# Variants of an antibody Fv against a bacterial MazG domain

The starting design is an antibody Fv modelled against a bacterial protein containing the putative catalytic core domain of the NTP pyrophosphohydrolase MazG.

Starting design: VH: QVQLVQSGAEVKKPGASVKVSCKASGYTFTNSQVHWVRQAPGQGLEWMGYIRNGYPWTKYNEKFKGKATMTSDTSASTAYMELSSLRSDDTAVYYCARPNPQLPALDYWGQGTTVTVSS VL: DIVMTQSPSTLSASVGDRVTITCKASQSIPFYLAWYQQKPGKAPKLLISDATSLYSGVPSRFSGSGSGTEFTLTISSLQPDDFATYFCQQSWLAPLTFGQGTKLEIK

Target: MTNTEELIAEGLTAFTLMAHNNSRAAGWYSDLETGEALDRNVPEMMALIHSEISEALEAFRKNLKDEKLPERDGVEVELADAMIRIADLAAYLRCDIGAAVIQKMRFNKTREDHKIQNRKQGGKKF

The predicted pose of the binder on its target:
């Protein structure tokens, strides 16, 4: 890995850790009445990520500011919310998202269907 | 009240397979995880992987891909681990364990299942 | 994979002693470190999670410290029940990995 890639992977890992710790501290992995550990519904967590993207689309279409952070565009906040939810889920599933992002970006550089030459020459004739 | 009860000891010959069960009680089994950990005689602990109960989602330690297959049966609140093509170095105690999502640690363990592979 | 290295491999001590076991991770795992106690023929028991948090029902003579790559389990006044093997484990990334163990023996 290059120094830049290492910095990105470490930053994503630290972000994932913080997001998941905040979710645990807020009680999202506990039953509020009993205090017992509570597994979350993974499909539901994924659906909530989609909902943040839908909110971003709404904010884009209407050029909205965020209600709670009024100095920021609504799109910017909703995208941040989606990233926070993705990070929390990745930690819950024990995924190494930092490494996975770097690996995927490297792969995408070398894919035949991403190469500018192939796209120009007729991977997409129309 | 949380309890994991494993199937009994097994003696197998090389080349055979074995399926270890882990019956859970005292908590909601569906959407929880069961981890599998092995301990060869006189050795340390090795994490083998986990399954999310009720889904096909599994993560395996690469060392055990092709050797271990993890499944679950939500109607029986039971997780299974099958070891194939047994060799003498598969002789070990196999534990199932539940992670605590609030404390990312394995807080409840089964009693262990001894699998002995000998000619 | 994140390699967890414990030291010492074996530790001899007497009842009443203060003992310390260390665990090093091959990369930062902030505080995602658990300690387990295992007696012969028994499953491991969770002692400490999040590097320092004492699990429910564990005697207060056990304590954990450290963050990042270096961690310590301390038993402040060793009791006869404490002679066992101790394992650290990183609980951050799959594959989850254990230290090789520290056997605590009576002197």
């Amino acid at each position: 890995m290059t120094n830049t890639e290492e910095l990105i992977a470490e930053g994503l890992t630290a972000f994932t850790l913080m997001a998941h710790n905040n979710s645990r501290a807020a009680g999202w992995y506990s039953d509020l009445e009993t205090g017992e550990a509570l597994d979350r519904n993974v499909p539901e967590m994924m659906a909530l990520i989609h909902s943040e993207i839908s909110e971003a689309l709404e904010a884009f279409r209407k050029n909205l500011k965020d209600e709670k952070l009024p100095e920021r565009d609504g799109v910017e906040v909703e995208l941040a919310d989606a990233m926070i939810r993705i990070a929390d889920l990745a930690a819950y599933l024990r995924c190494d998202i930092g490494a996975a992002v770097i690996q995927k970006m490297r792969f995408n550089k070398t894919r035949e269907d991403h190469k500018i030459q192939n796209r120009k020459q007729g991977g997409k004739k129309f | 009240q949380v309890q994991l009860v494993q199937s009994g000891a097994e003696v197998k010959k090389p080349g055979a397979s074995v399926k270890v069960s882990c019956k859970a009680s005292g908590y909601t089994f569906t959407n929880s995880q069961v981890h599998w950990v092995r301990q060869a005689p006189g050795q340390g602990l090795e994490w083998m992987g986990y399954i999310r109960n009720g889904y096909p989602w599994t993560k395996y330690n690469e060392k055990f891909k092709g050797k271990a297959t993890m499944t679950s049966d939500t109607s029986a609140s039971t997780a299974y681990m099958e070891l194939s093509s047994l060799r003498s170095d598969d002789t070990a105690v196999y534990y199932c364990a539940r992670p605590n999502p609030q404390l990312p640690a394995l807080d409840y363990w089964g009693q262990g299942t001894t699998v002995t592979v000998s000619s | 994979d994140i390699v967890m290295t414990q030291s010492p491999s074996t530790l001899s001590a007497s009842v009443g002693d203060r003992v310390t076991i260390t665990c090093k991770a091959s990369q930062s795992i902030p505080f995602y470190l658990a300690w387990y106690q295992q007696k012969p023929g028994k499953a491991p028991k969770l002692l400490i999670s999040d590097a320092t948090s004492l699990y429910s029902g564990v005697p207060s003579r056990f304590s954990g410290s450290g963050s990042g790559t270096e961690f310590t389990l301390t038993i402040s006044s060793l009791q006869p029940d404490d002679f066992a093997t101790y394992f650290c484990q990183q609980s951050w990334l799959a594959p989850l990995t254990f230290g090789q163990g520290t056997k605590l023996e009576i002197k």

Numbering is sequential within each chain. The light chain lies along the target helix bearing Thr13, Leu17, Asn21 and Arg24. Heavy CDR-H3 reaches from that arginine to the target loop spanning Tyr29 to Asp39, while CDR-H2 covers target Val42, Pro43, Tyr92 and Leu93. All structures and outcomes here are computed predictions, not measurements.

1. Histidine in place of heavy Gln102, with arginine in place of light Pro30, seems to hurt predicted binding. Gln102 hydrogen-bonds to target Arg24 through both backbone and side chain, and Pro30 rests on target Leu17. The variant cannot be placed reliably on the target, and neither mutation can be blamed alone. The start remains the working design.

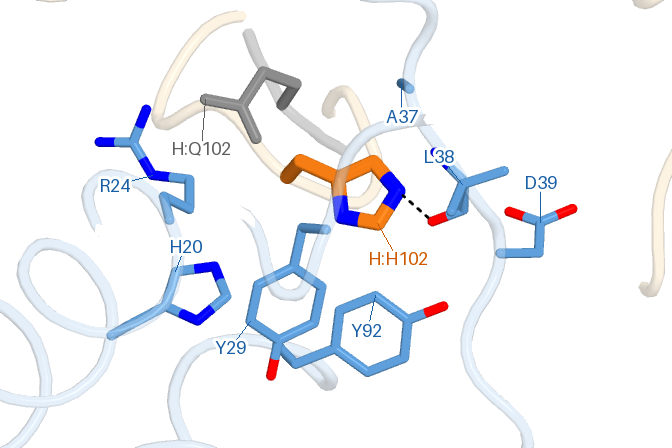
Histidine (orange) in place of heavy Gln102 (gray), with target residues including Arg24 and Tyr29 in blue. In every panel, a dashed line is a polar contact in that particular model; a bond that most other predictions lack is treated as absent in the text.

2. With glycine in place of light Phe31, computed affinity turns out about the same. The ring's contacts with target Leu17 and Asn21 disappear and glycine makes no lasting ones, suggesting that this packing contributes little. The mutation is not kept.

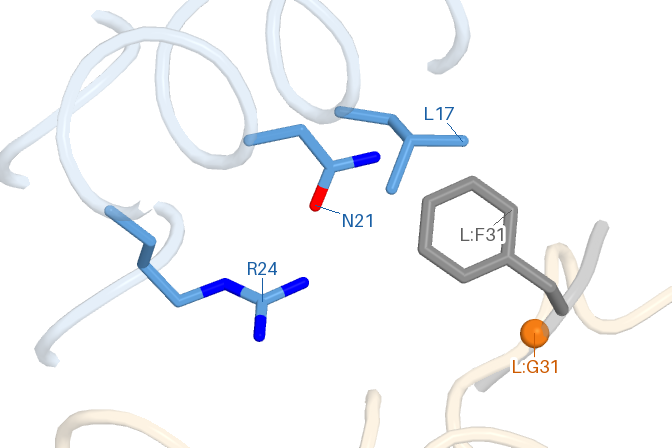
Glycine in place of light Phe31, with target Leu17, Asn21 and Arg24.

3. Predicted affinity with isoleucine in place of heavy Pro101: reduced. Proline nestles against target Tyr29, Ala37, Leu38 and Asp39, and its ring may help hold CDR-H3 in shape. The variant's modelled position is too uncertain to assign contacts, and proline stays.

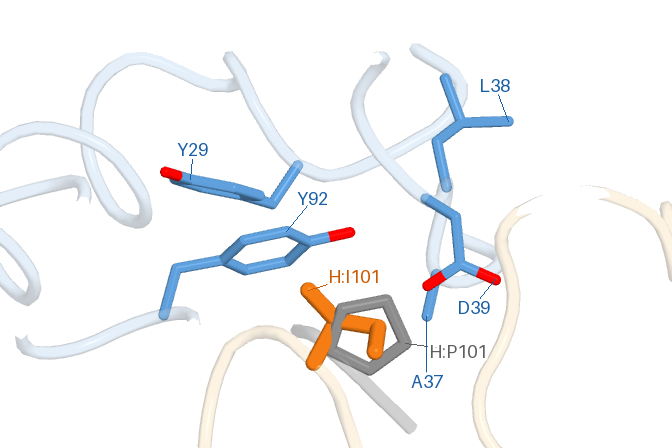
Isoleucine in place of heavy Pro101, with target Tyr29, Ala37, Leu38 and Asp39.

4. Tryptophan in place of light Asp50 is expected to make a looser binder than the working design. It replaces the salt-bridge partner of target Arg24 with a bulky neutral ring. Losing the charge is a plausible cause, though no dependable binding arrangement emerges to confirm it. Aspartate stays.

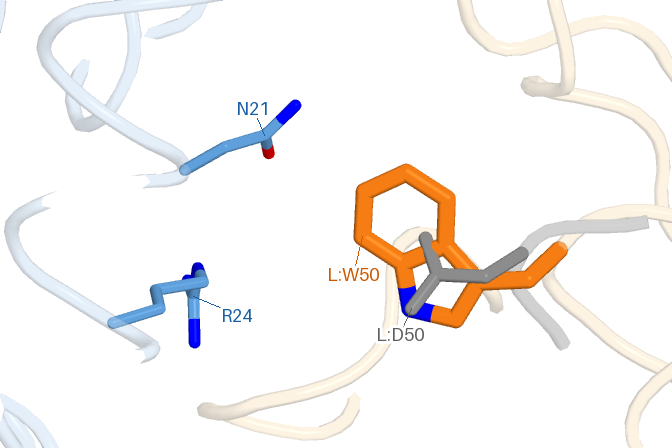
Tryptophan in place of light Asp50, with target Asn21 and Arg24.

5. Phenylalanine in place of light Pro30 seems to help modelled binding. Proline touches only target Leu17, whereas phenylalanine also reaches Ala14, probably burying more of the helix's nonpolar face. Nearby, light Tyr32 gains a hydrogen bond to the target Leu17 backbone, while light Phe31 leaves that residue. This becomes the working design.

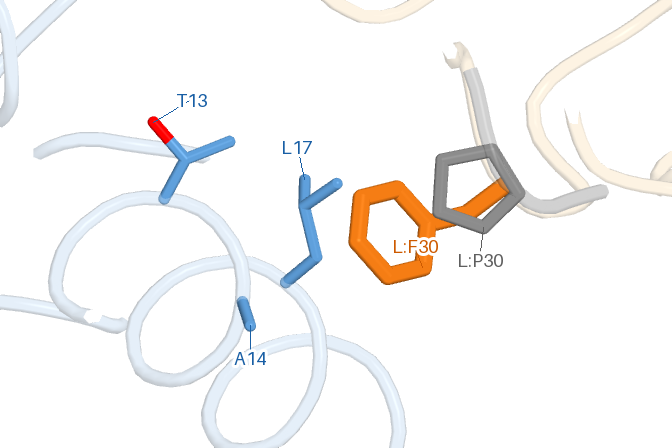
Phenylalanine in place of light Pro30, with target Thr13, Ala14 and Leu17.

6. With isoleucine in place of heavy Arg52, predicted affinity turns out higher. Arginine lies against target Val42 and Tyr92 and hydrogen-bonds to the latter; isoleucine only grazes target Val42 and Leu93. The benefit may come from removing a charge from a largely nonpolar patch, or from rearrangement: heavy Pro101 trades target Ala37, Leu38 and Asp39 for Tyr92, while heavy Ser32 and Asn100 pick up target Asp39 and Ala37, respectively. The mutation is carried forward.

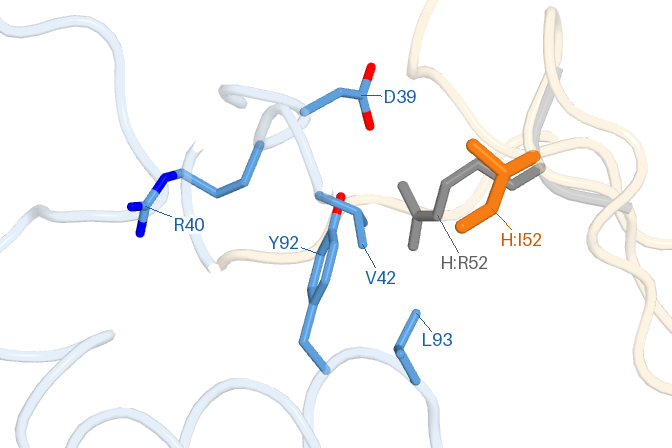
Isoleucine in place of heavy Arg52, with target Val42, Tyr92 and Leu93.

7. Computed affinity with isoleucine in place of heavy Pro101, now in this new setting: reduced. Both side chains contact target Tyr29 and Tyr92, but light Tyr32 loses target Arg24 and light Leu96 loses target Arg94. A reshaped CDR-H3 may unsettle the neighbouring light chain. Proline is retained.

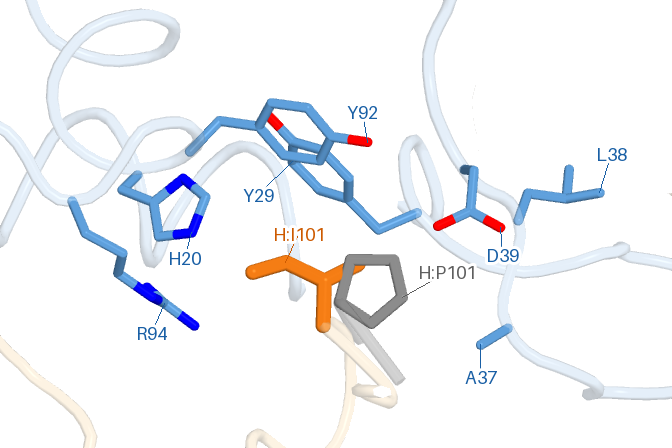
Isoleucine in place of heavy Pro101, with target Tyr29, Tyr92 and Arg94.

8. Asparagine in place of light Asp50, with aspartate in place of light Leu93, is predicted to make a far looser binder. The salt bridge to target Arg24 dwindles to a glancing contact, and leucine's packing against target Asp96 gives way to two neighbouring negative charges. Light Ala94 also loses its backbone hydrogen bond with target Arg94. Either mutation could be costly, and neither is kept.

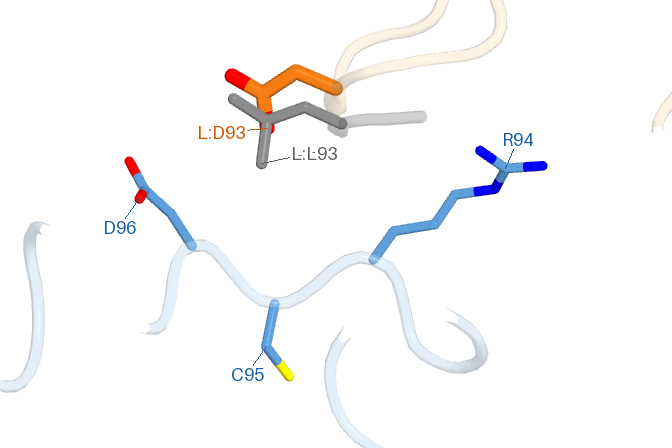
Aspartate in place of light Leu93, with target Arg94, Cys95 and Asp96.

9. Aspartate in place of heavy Ser32, with phenylalanine in place of heavy Tyr55, seems to hurt computed binding. Phenylalanine preserves the ring contact with target Pro43. Aspartate, like serine, touches target Asp39, but brings a matching charge. Repulsion is the likelier explanation, although the mutations are not separated. Both are dropped.

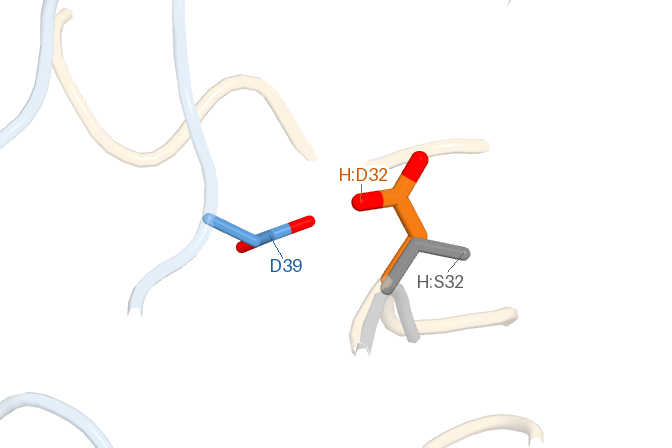
Aspartate in place of heavy Ser32, with target Asp39.

10. With arginine in place of heavy Pro101 and phenylalanine in place of light Leu93, modelled affinity turns out much lower. Arginine forms a salt bridge with target Asp39 but gives up proline's contacts with target Tyr29 and Tyr92, and heavy Gln102 loses its hydrogen bond to the target Arg24 backbone. Phenylalanine keeps target Asp96 and adds Cys95. The new charge pair apparently cannot offset the disruption, and the working design stands.

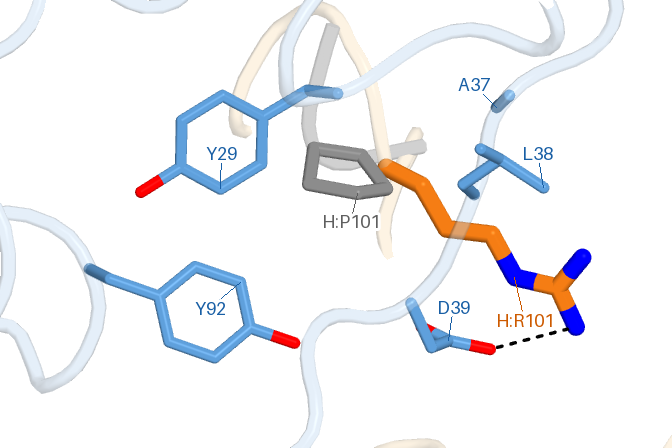
Arginine in place of heavy Pro101, with target Tyr29, Ala37, Asp39 and Tyr92.

11. Predicted affinity with leucine in place of heavy Pro99 and alanine in place of light Trp92: improved. Leucine brushes target Asp39, as proline does, and also Arg94. Alanine keeps tryptophan's contact with target Leu17 but not Thr13. Elsewhere, heavy Lys59 gains target Cys95 and heavy Pro101 regains target Asp39. These contacts do not clearly explain the gain or single out either mutation. Both join the working design.

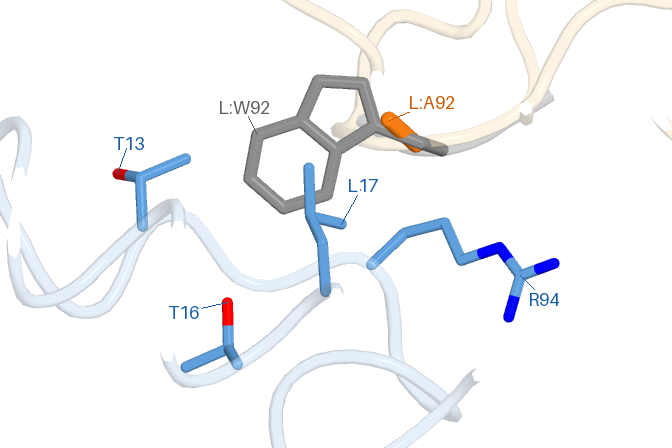
Alanine in place of light Trp92, with target Thr13, Thr16, Leu17 and Arg94.

12. Valine in place of heavy Tyr50, with tyrosine in place of light Asp50, is expected to loosen binding. Valine cannot supply the hydrogen bond to the target Leu93 backbone. The new tyrosine hydrogen-bonds to target Asn21 and leans on Arg24, but the salt bridge is gone. Two polar anchors seem to be lost for too little return, and the variant is set aside.

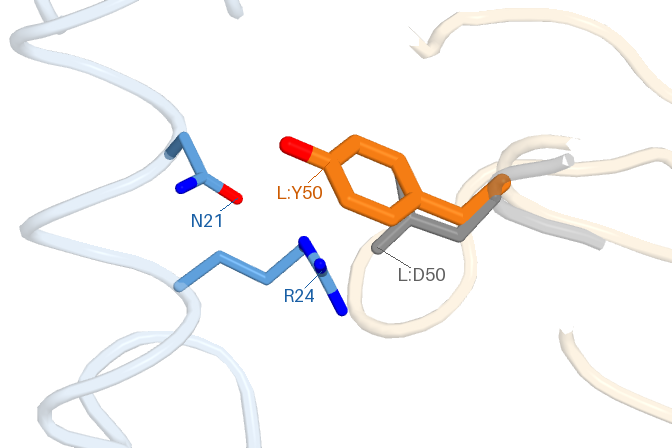
Tyrosine in place of light Asp50, with target Asn21 and Arg24.

13. Tyrosine in place of heavy Ile52, with asparagine in place of light Phe31, seems to help predicted binding. Where isoleucine scarcely reaches, tyrosine sits against target Val42 and hydrogen-bonds to the backbone of Arg40 and Val42. Light Phe31 has no stable contact by now, whereas asparagine hydrogen-bonds to target Asn21. Light Tyr32 also bonds to Asn21, and heavy Gln33 to the target Tyr92 backbone. These added hydrogen bonds plausibly explain the joint gain, and both mutations are kept.

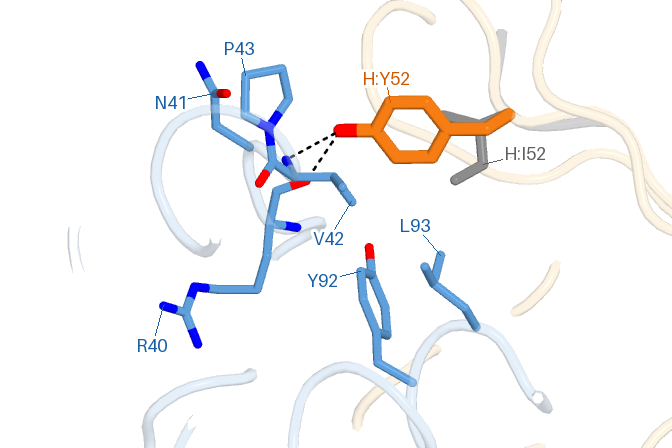
Tyrosine in place of heavy Ile52, with target Arg40, Val42, Tyr92 and Leu93.

14. With tyrosine in place of both heavy Lys59 and heavy Pro101, computed affinity turns out far lower. Tyr59 firms up a faint contact with target Cys95. Tyr101 hydrogen-bonds to target Tyr92 but loses proline's contacts with target Tyr29 and Ala37. Heavy Trp57 loses target Cys95, and heavy Gln102 its bond to the target Arg24 backbone, suggesting that the large rings displace their neighbours. Neither is kept.

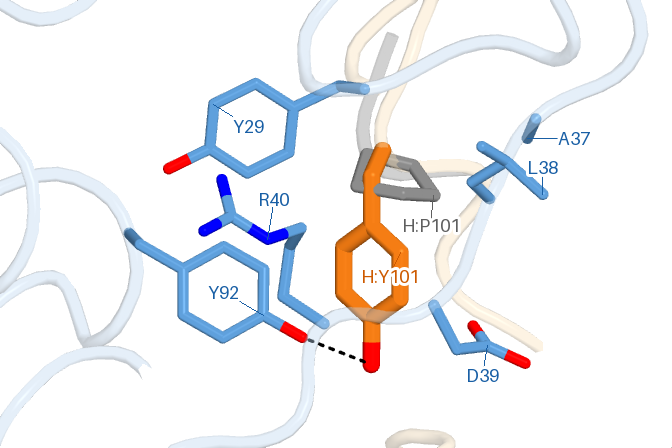
Tyrosine in place of heavy Pro101, with target Tyr29, Ala37, Asp39 and Tyr92.

The best design overall is variant 13, which ranks far above the start in predicted binding and has a confidently modelled interface. It differs by heavy Tyr52 and Leu99 and light Phe30, Asn31 and Ala92.

Final design: VH: QVQLVQSGAEVKKPGASVKVSCKASGYTFTNSQVHWVRQAPGQGLEWMGYIYNGYPWTKYNEKFKGKATMTSDTSASTAYMELSSLRSDDTAVYYCARLNPQLPALDYWGQGTTVTVSS VL: DIVMTQSPSTLSASVGDRVTITCKASQSIFNYLAWYQQKPGKAPKLLISDATSLYSGVPSRFSGSGSGTEFTLTISSLQPDDFATYFCQQSALAPLTFGQGTKLEIK

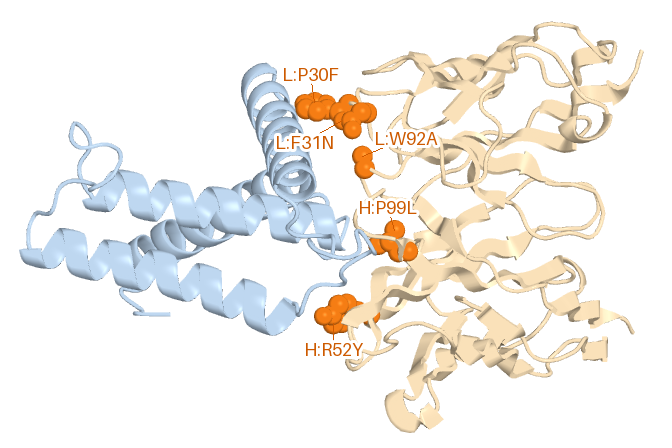
The final complex, with the target pale blue, the binder pale orange and side chains that differ from the start as orange spheres.

Along the target helix, the predictions favor an aromatic ring at light 30 over target Ala14, Leu17 and Met18, hydrogen-bonding side chains at light 31 and 32 for target Asn21, and an acid at light 50 for target Arg24. In CDR-H3 they favor compact Pro101 against target Tyr29 and Tyr92, with heavy Gln102 holding target Arg24. Tyrosines at heavy 50 and 52 combine packing with hydrogen bonds to the target backbone. Heavy Leu99 with light Ala92 is supported only as a pair, as is heavy Tyr52 with light Asn31.

The predictions disfavor larger side chains at heavy 101, loss of the charge at light 50, and, judging from paired mutations, acids at heavy 32 or light 93, which face target Asp39 and Asp96.